# Mutating a minibinder against a Motiliproteus DUF3135 protein

The target is a DUF3135 domain-containing protein from Motiliproteus.

Target sequence: MDISQKMSPRQQATLSTLIRRFNQERLPRIQAMQVRVHQGELLGEIELQYLERVIRDLRRNQAKALGNPRFEALLSKVVALYVDVTDKALENERAFRQR

Starting binder: MSKEEEIIKLQEEIIEEAEKKDLEKAKEKLEELNKLAKENPNYKKEDIDKIEELASKIFTLLKEVFKDDKDAEDIISQAGHLKRRFDALALLAN

Co-folded model of the target and the binder:
Amino acid sequence: MDISQKMSPRQQATLSTLIRRFNQERLPRIQAMQVRVHQGELLGEIELQYLERVIRDLRRNQAKALGNPRFEALLSKVVALYVDVTDKALENERAFRQR
Amino acid sequence: MSKEEEIIKLQEEIIEEAEKKDLEKAKEKLEELNKLAKENPNYKKEDIDKIEELASKIFTLLKEVFKDDKDAEDIISQAGHLKRRFDALALLAN
């Protein structure tokens, strides 16, 4: 496994904690949004602000992760989920407004 | 023309139409952008940086120009979703 950036033990521990917290706290909330939009729900301003905050946090952490494979795997999973949620939310809004 | 170049060109056209306060043409071009963006899930780094910049500008501009126009609520929301989509995809760009 390639840990290409030669992170210190302290940096690795911090990144591991960040990934664990993301998986435990943020990922389930986004997955719940996914379920709701696929049921036809719209996203409100609170959900949209949360999604924006998630991306800002991931971008900041990406700069710190230095290409770490575990973090890159998290990014791929979260971006796929994020895009699905926003694409479906957009579809729902278009359908709602065309009634 | 590449998909990224088509996206950027559409974004510039949307900005022009919004500056002219032409809501209907801005809506038409934003709908075209939605379709094109869904067809292209992968972006080159330099292209996605520009696309993000323009998406943020579009979202801000539509909110400013059409802030009290109920007919514009849909395209403002669409622009926001597209901006968020591009921001997320930028995390994966090569």

Every structure and every binding outcome described here comes from calculation, not from experiment.

1. K38R/E52S/L91I. In the starting binder, the first baseline, K38 grazes target D87, E52 forms a salt bridge with target R59, and L91 nestles among target I55, L58, R59, L75 and V79. Predicted binding is weaker, and the baseline stays. R38 only brushes target L90, S52 loses the bridge, and I91 keeps a backbone hydrogen bond to target Q62 but gives up target L58 and V79. The lost charge pair and isoleucine's different branching may both contribute.

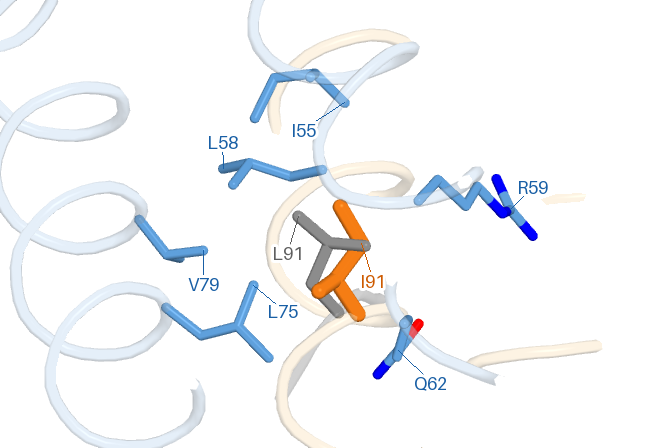
L91I among target I55, L58, R59, Q62, L75 and V79, with the old side chain gray, the new one orange and target residues blue. Each close-up shows one of several predicted models, with close polar atoms joined by dashes; the discussion ignores those that don't recur across predictions.

2. R85Q/D87N/A88Y. On binder helix 4, R85 lies against target V83 and pairs with target D87, the binder's own D87 has a backbone hydrogen bond to target R59, and A88 rests on target Y82. The calculation strongly disfavors the mutant, which is dropped. It has no reliable docked structure. Removing a salt bridge while crowding a small residue's site is a plausible cause.

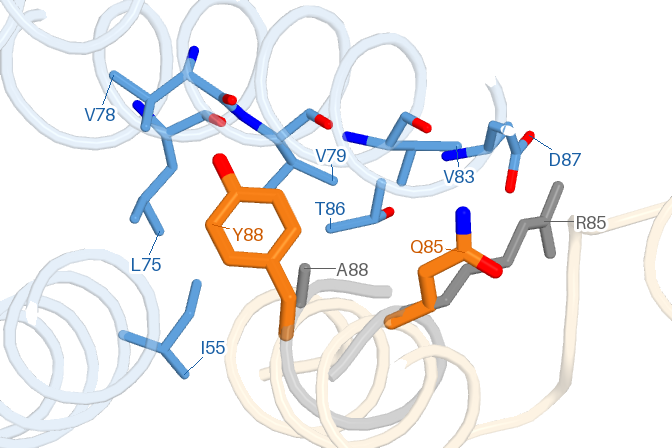
A88Y/R85Q laid onto the baseline pose, with target I55, L75, V78, V79, V83, T86 and D87.

3. D74E. Binder D74, in helix 4, leans on target R97 and forms a salt bridge with it. Predicted binding is about the same, so D74 stays. The longer glutamate still touches target R97 but no longer bridges to it, which suggests that this particular pair is dispensable.

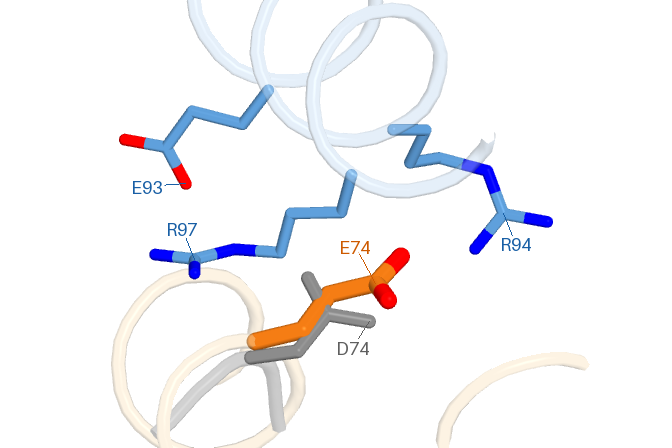
D74E beside target E93, R94 and R97.

4. E73Q/Q78K. In binder helix 4, E73 makes glancing contact with target R97, and Q78 sits against target L90. The mutant is level with the baseline by the score and is not kept. Q73 has no lasting contact. K78 still meets target L90, probably through its aliphatic stem, and brings a positive charge near target R94 without an evident net cost.

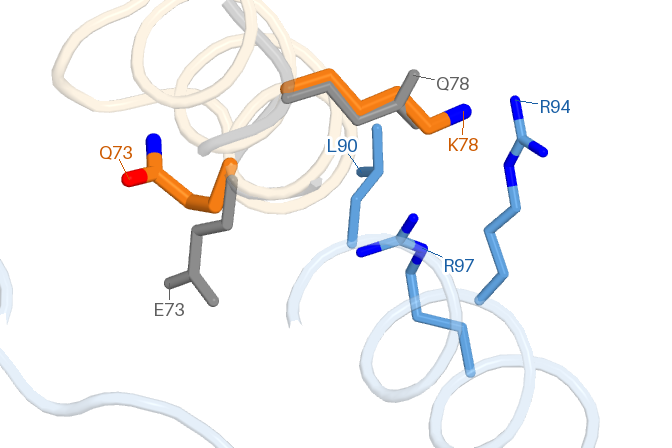
Q78K/E73Q with target L90, R94 and R97.

5. E73Q. This time binder E73, which skims target R97, changes alone. The calculation has no real preference, and the baseline stands. Q73 lets go of the target, while binder D74 comes near the like charge of target E93. Taken with mutant 4, this implies that neither E73Q nor Q78K matters much here.

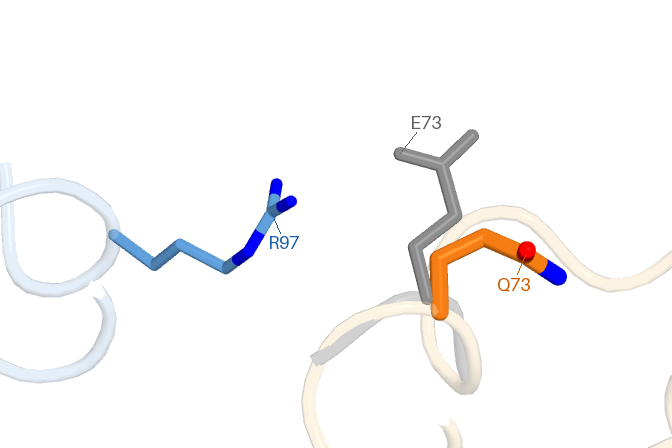
E73Q next to target R97.

6. E31Q/A90G/L91E. Binder E31, in helix 2, pairs with target R94. In helix 4, A90 grazes target R59 and L91 fills the hydrophobic patch around target I55, L58 and L75. The result is a predicted loss, and the mutant is discarded. Q31 and G90 hold no steady contact, E91 pairs with target R56, and the binder shifts, breaking the bridge from its E52 to target R59. A carboxylate probably suits the patch poorly, though the other mutations may share the cost.

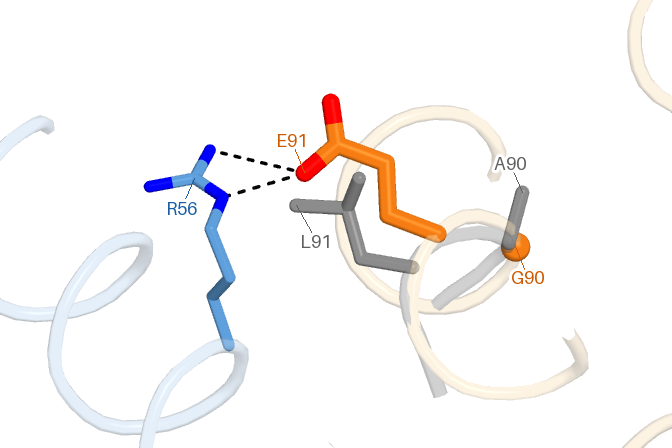
L91E/A90G with target R56, the old binder laid onto the new pose.

7. N34E. Binder N34, in helix 2, lightly touches target L90 and R94. Predicted binding is stronger, and N34E enters the baseline. E34 forms a salt bridge with target R94, although binder K38 now also lies near that arginine. The added charge pair is a plausible source of the gain, but simply replacing asparagine could matter too.

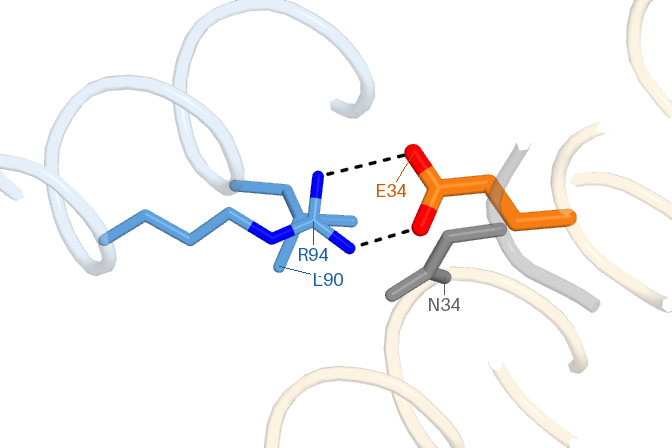
N34E beside target L90 and R94.

8. E34M. Binder E34 holds the new salt bridge to target R94. There is neither a predicted gain nor a loss, so E34 remains. M34 settles against target L90 instead. Binder K38 no longer sits near target R94, while binder H81 loses its hydrogen bond to target E93 and binder R85 leaves target V83. Hydrophobic contact and reduced repulsion may offset the losses.

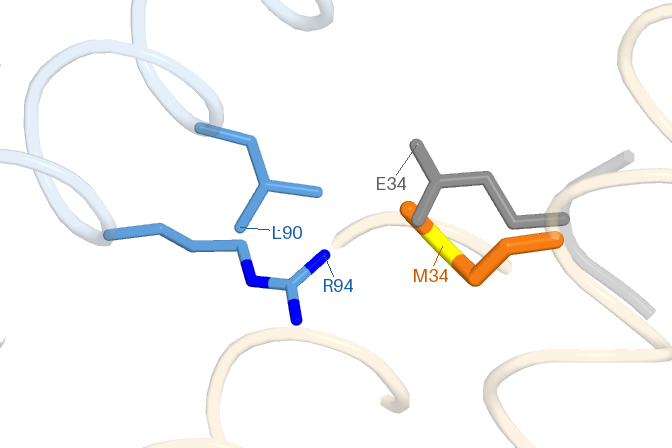
E34M with target L90 and R94.

9. E31K/A88R. Binder E31 bridges to target R94, and binder A88 tucks against target I55 and Y82. The mutant is expected to be a much weaker binder and is set aside. K31 has no stable partner, and R88 lies on target Y82 and V83. Along helix 4, binder Q78, H81 and R85 lose contacts with target L90, E93 and V83, respectively. Charge reversal near an arginine and bulk at a close approach could each be responsible.

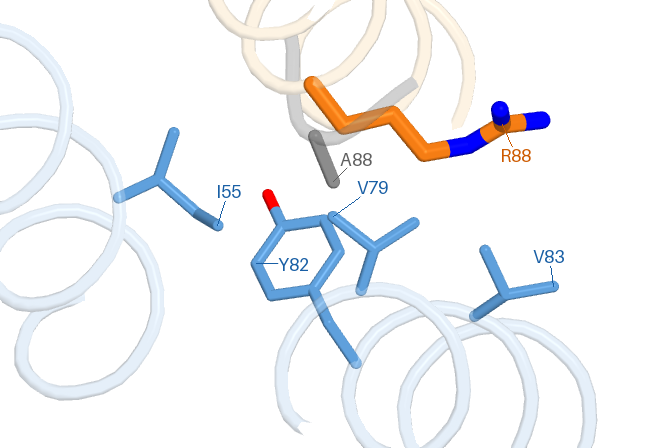
A88R among target I55, V79, Y82 and V83.

10. E34D. Binder E34, paired with target R94, is shortened by one methylene. Predicted binding is essentially unchanged, and the baseline keeps E34. D34 only skims target L90 and R94, but binder D74 picks up a bridge to R94, and binder H81 hydrogen-bonds to the backbone of target T86. The acids around this arginine seem able to cover for one another.

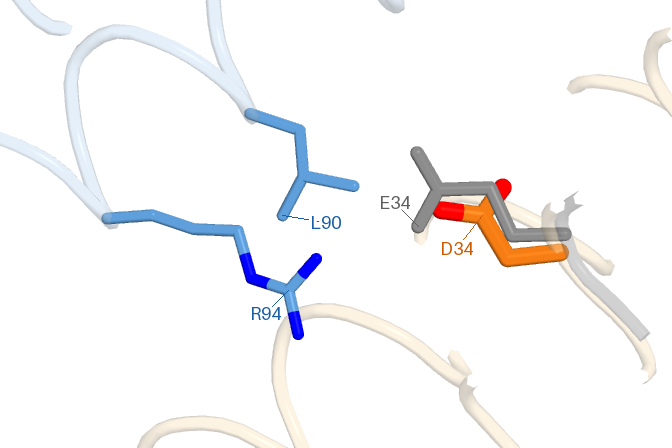
E34D near target L90 and R94.

11. E34H/L89Y. Binder E34 pairs with target R94, and L89, in binder helix 4, rests on target V83. The calculation favors this mutant, which becomes the baseline. H34 just brushes target D87 and L90, as Y89 does target V79 and V83. Meanwhile target R94 gains a salt bridge from binder D74 and a hydrogen bond from binder Q78. The new side chains' own contacts do not explain the gain; the rearrangement might, but neither mutation can be credited alone.

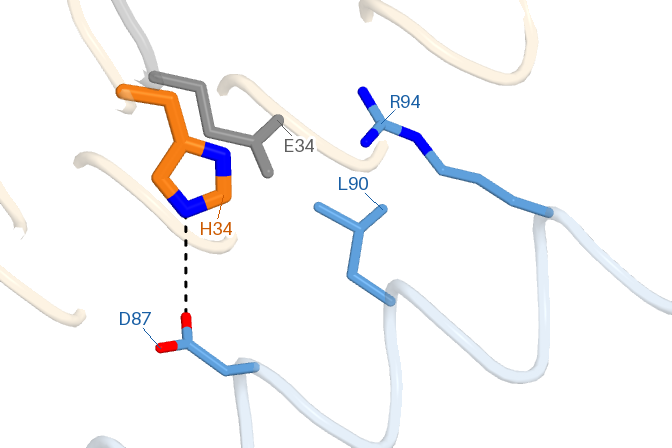
E34H with target D87, L90 and R94.

12. R85K/A88F/L92W. Binder R85 touches target V83 and bridges to target D87, A88 meets target V79 and Y82, and L92 also lies on target V79. The mutant is far inferior by the score, leaving the baseline in place. Its position on the target cannot be modelled with confidence. Two large aromatic rings may keep helix 4 from seating, and lysine may not reproduce the arginine's pairing.

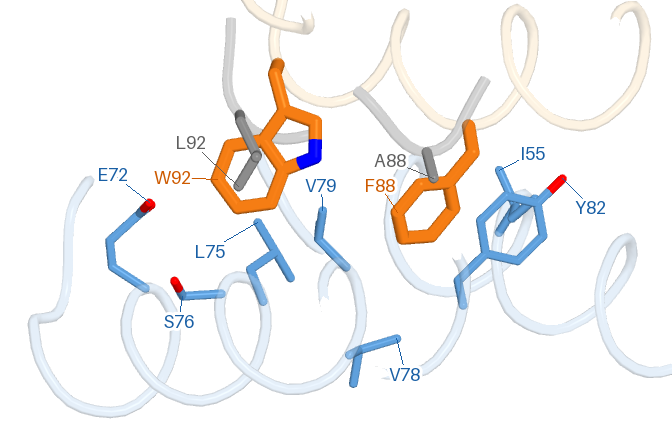
A88F/L92W with target I55, E72, L75, S76, V78, V79 and Y82.

13. L92Y. Binder L92, near the end of helix 4, contacts target V79. Predicted binding is weaker, so leucine is retained. Y92 lies against target S76 and V79 and hydrogen-bonds to the serine's side chain and backbone, but binder R85 loses target V83 and binder A88 loses target V79. The larger ring appears to disturb neighboring packing by more than its hydrogen bonds repay.

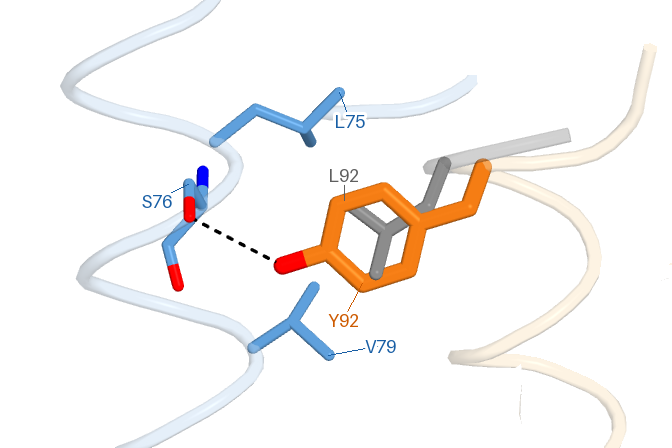
L92Y beside target L75, S76 and V79.

14. N40H. Binder N40 sits in a loop and has no persistent contact with the target. The mutant roughly ties with the baseline by the score and is not carried forward. H40 is equally uninvolved, which probably explains the tie. Binder L92 gains contact with target L75, to no apparent benefit.

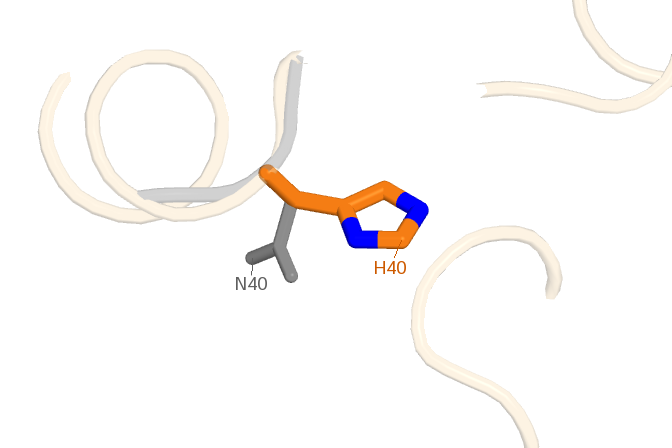
N40H, with no target residue near enough to draw.

15. H34V/Q78M/G80A. Binder H34 grazes target D87 and L90, Q78 touches target L90 and hydrogen-bonds to target R94, and G80, in helix 4, has no steady partner on the target. The outcome is a predicted gain, and all three mutations join the baseline. V34 and M78 both press against target L90, M78 and binder E31 lie along target R94, and binder D87 regains a backbone hydrogen bond to target R59. Better hydrophobic cover of target L90 may help, and A80, still off the target, may stabilize its helix. Their shares cannot be separated.

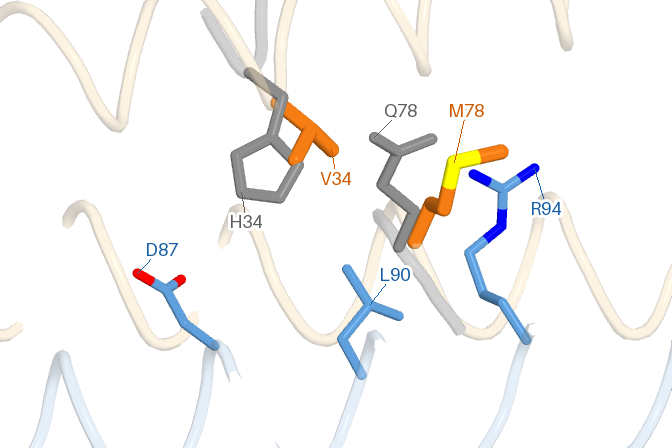
Q78M/H34V with target D87, L90 and R94.

16. E6K. Binder E6, in helix 1, makes no regular contact with the target. Predicted binding holds about level, and E6 stays. K6 does not engage the target either, so the charge here seems unimportant. Elsewhere, binder R85 gains a hydrogen bond to target T86 and binder M78 slips off target L90.

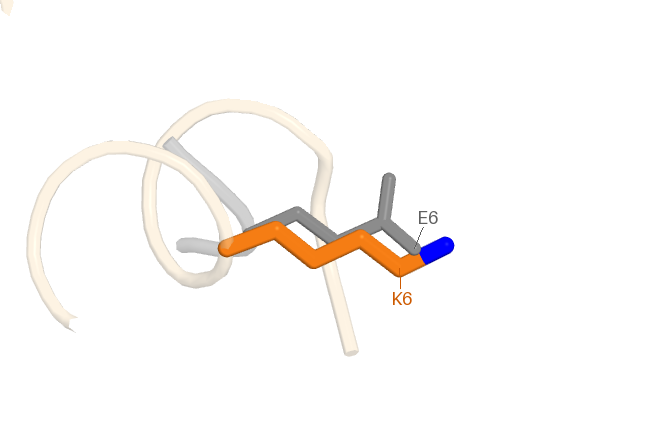
E6K, with no target residue within drawing range.

17. H81A/R85H. Binder H81 lies across target T86, D87 and L90, while binder R85 touches target V83 and pairs with target D87. The predicted loss is large, and the baseline is unchanged. The binder shifts: A81 meets target L90 and E93, and H85 touches target L90 and offers target D87 a hydrogen bond in place of the salt bridge. Binder E31 also loses target R94. The original pair probably holds helix 4 in register, though neither is tested alone.

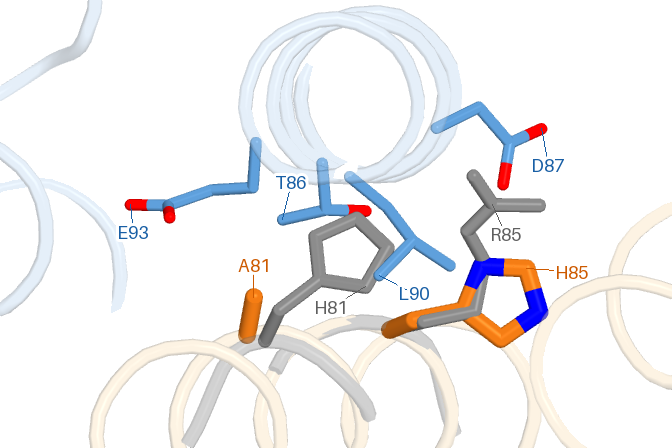
H81A/R85H with target T86, D87, L90 and E93, the old binder laid onto the new pose.

18. E31D/S77T. Binder E31 lies along target R94 and bridges to it, and S77, in binder helix 4, hydrogen-bonds to target E93. The calculation rates mutant and baseline about equally, so the baseline stands. D31 preserves the bridge, T77 bonds to target R97 instead, and binder M78 loses target L90. Both mutations conserve side-chain chemistry, which likely explains the tolerance.

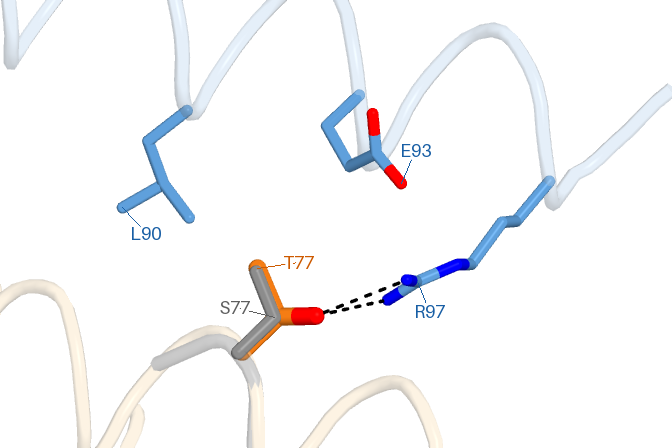
S77T near target L90, E93 and R97.

The best design overall is mutant 15, which carries N34V/Q78M/G80A/L89Y relative to the start. Its predicted binding is far stronger than the starting binder's, and its interface is modelled with confidence.

Final binder: MSKEEEIIKLQEEIIEEAEKKDLEKAKEKLEELVKLAKENPNYKKEDIDKIEELASKIFTLLKEVFKDDKDAEDIISMAAHLKRRFDAYALLAN

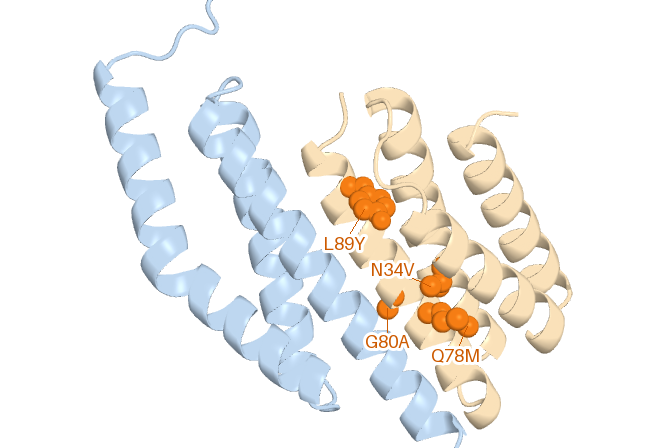
The whole final complex, with the target pale blue, the binder pale orange and the side chains that differ from the start as orange spheres.

Against this target, the predictions favor a binder that seats helix 4 closely, with a small residue and two leucines near its end. Binder A88 fits against target I55, V79 and Y82, L91 fills the patch around target I55, L58, L75 and V79, and L92 covers target L75 and V79. Polar residues line up beside them: binder R84 pairs with target E52, binder R85 with target D87 and binder E52 with target R59, while binder H81 spans target T86, D87 and L90. The role of binder R84 rests on the modelled structure alone.

Farther along, the favored design surrounds target L90 with hydrophobic side chains at binder 34 and 78, though both positions accept varied chemistry. Acids at binder 31, 73 and 74 meet target R94 and R97, and binder S77 offers a hydroxyl to target E93. Conservative changes are tolerated in this region.

The calculation disfavors tyrosine at binder 92. It also disfavors every mutant that puts bulk at binder 88, replaces binder H81, R85 or L91, or removes the acid at binder 31 or 52. Those changes appear only in combinations, so their individual costs are uncertain, but the predictions favor avoiding them.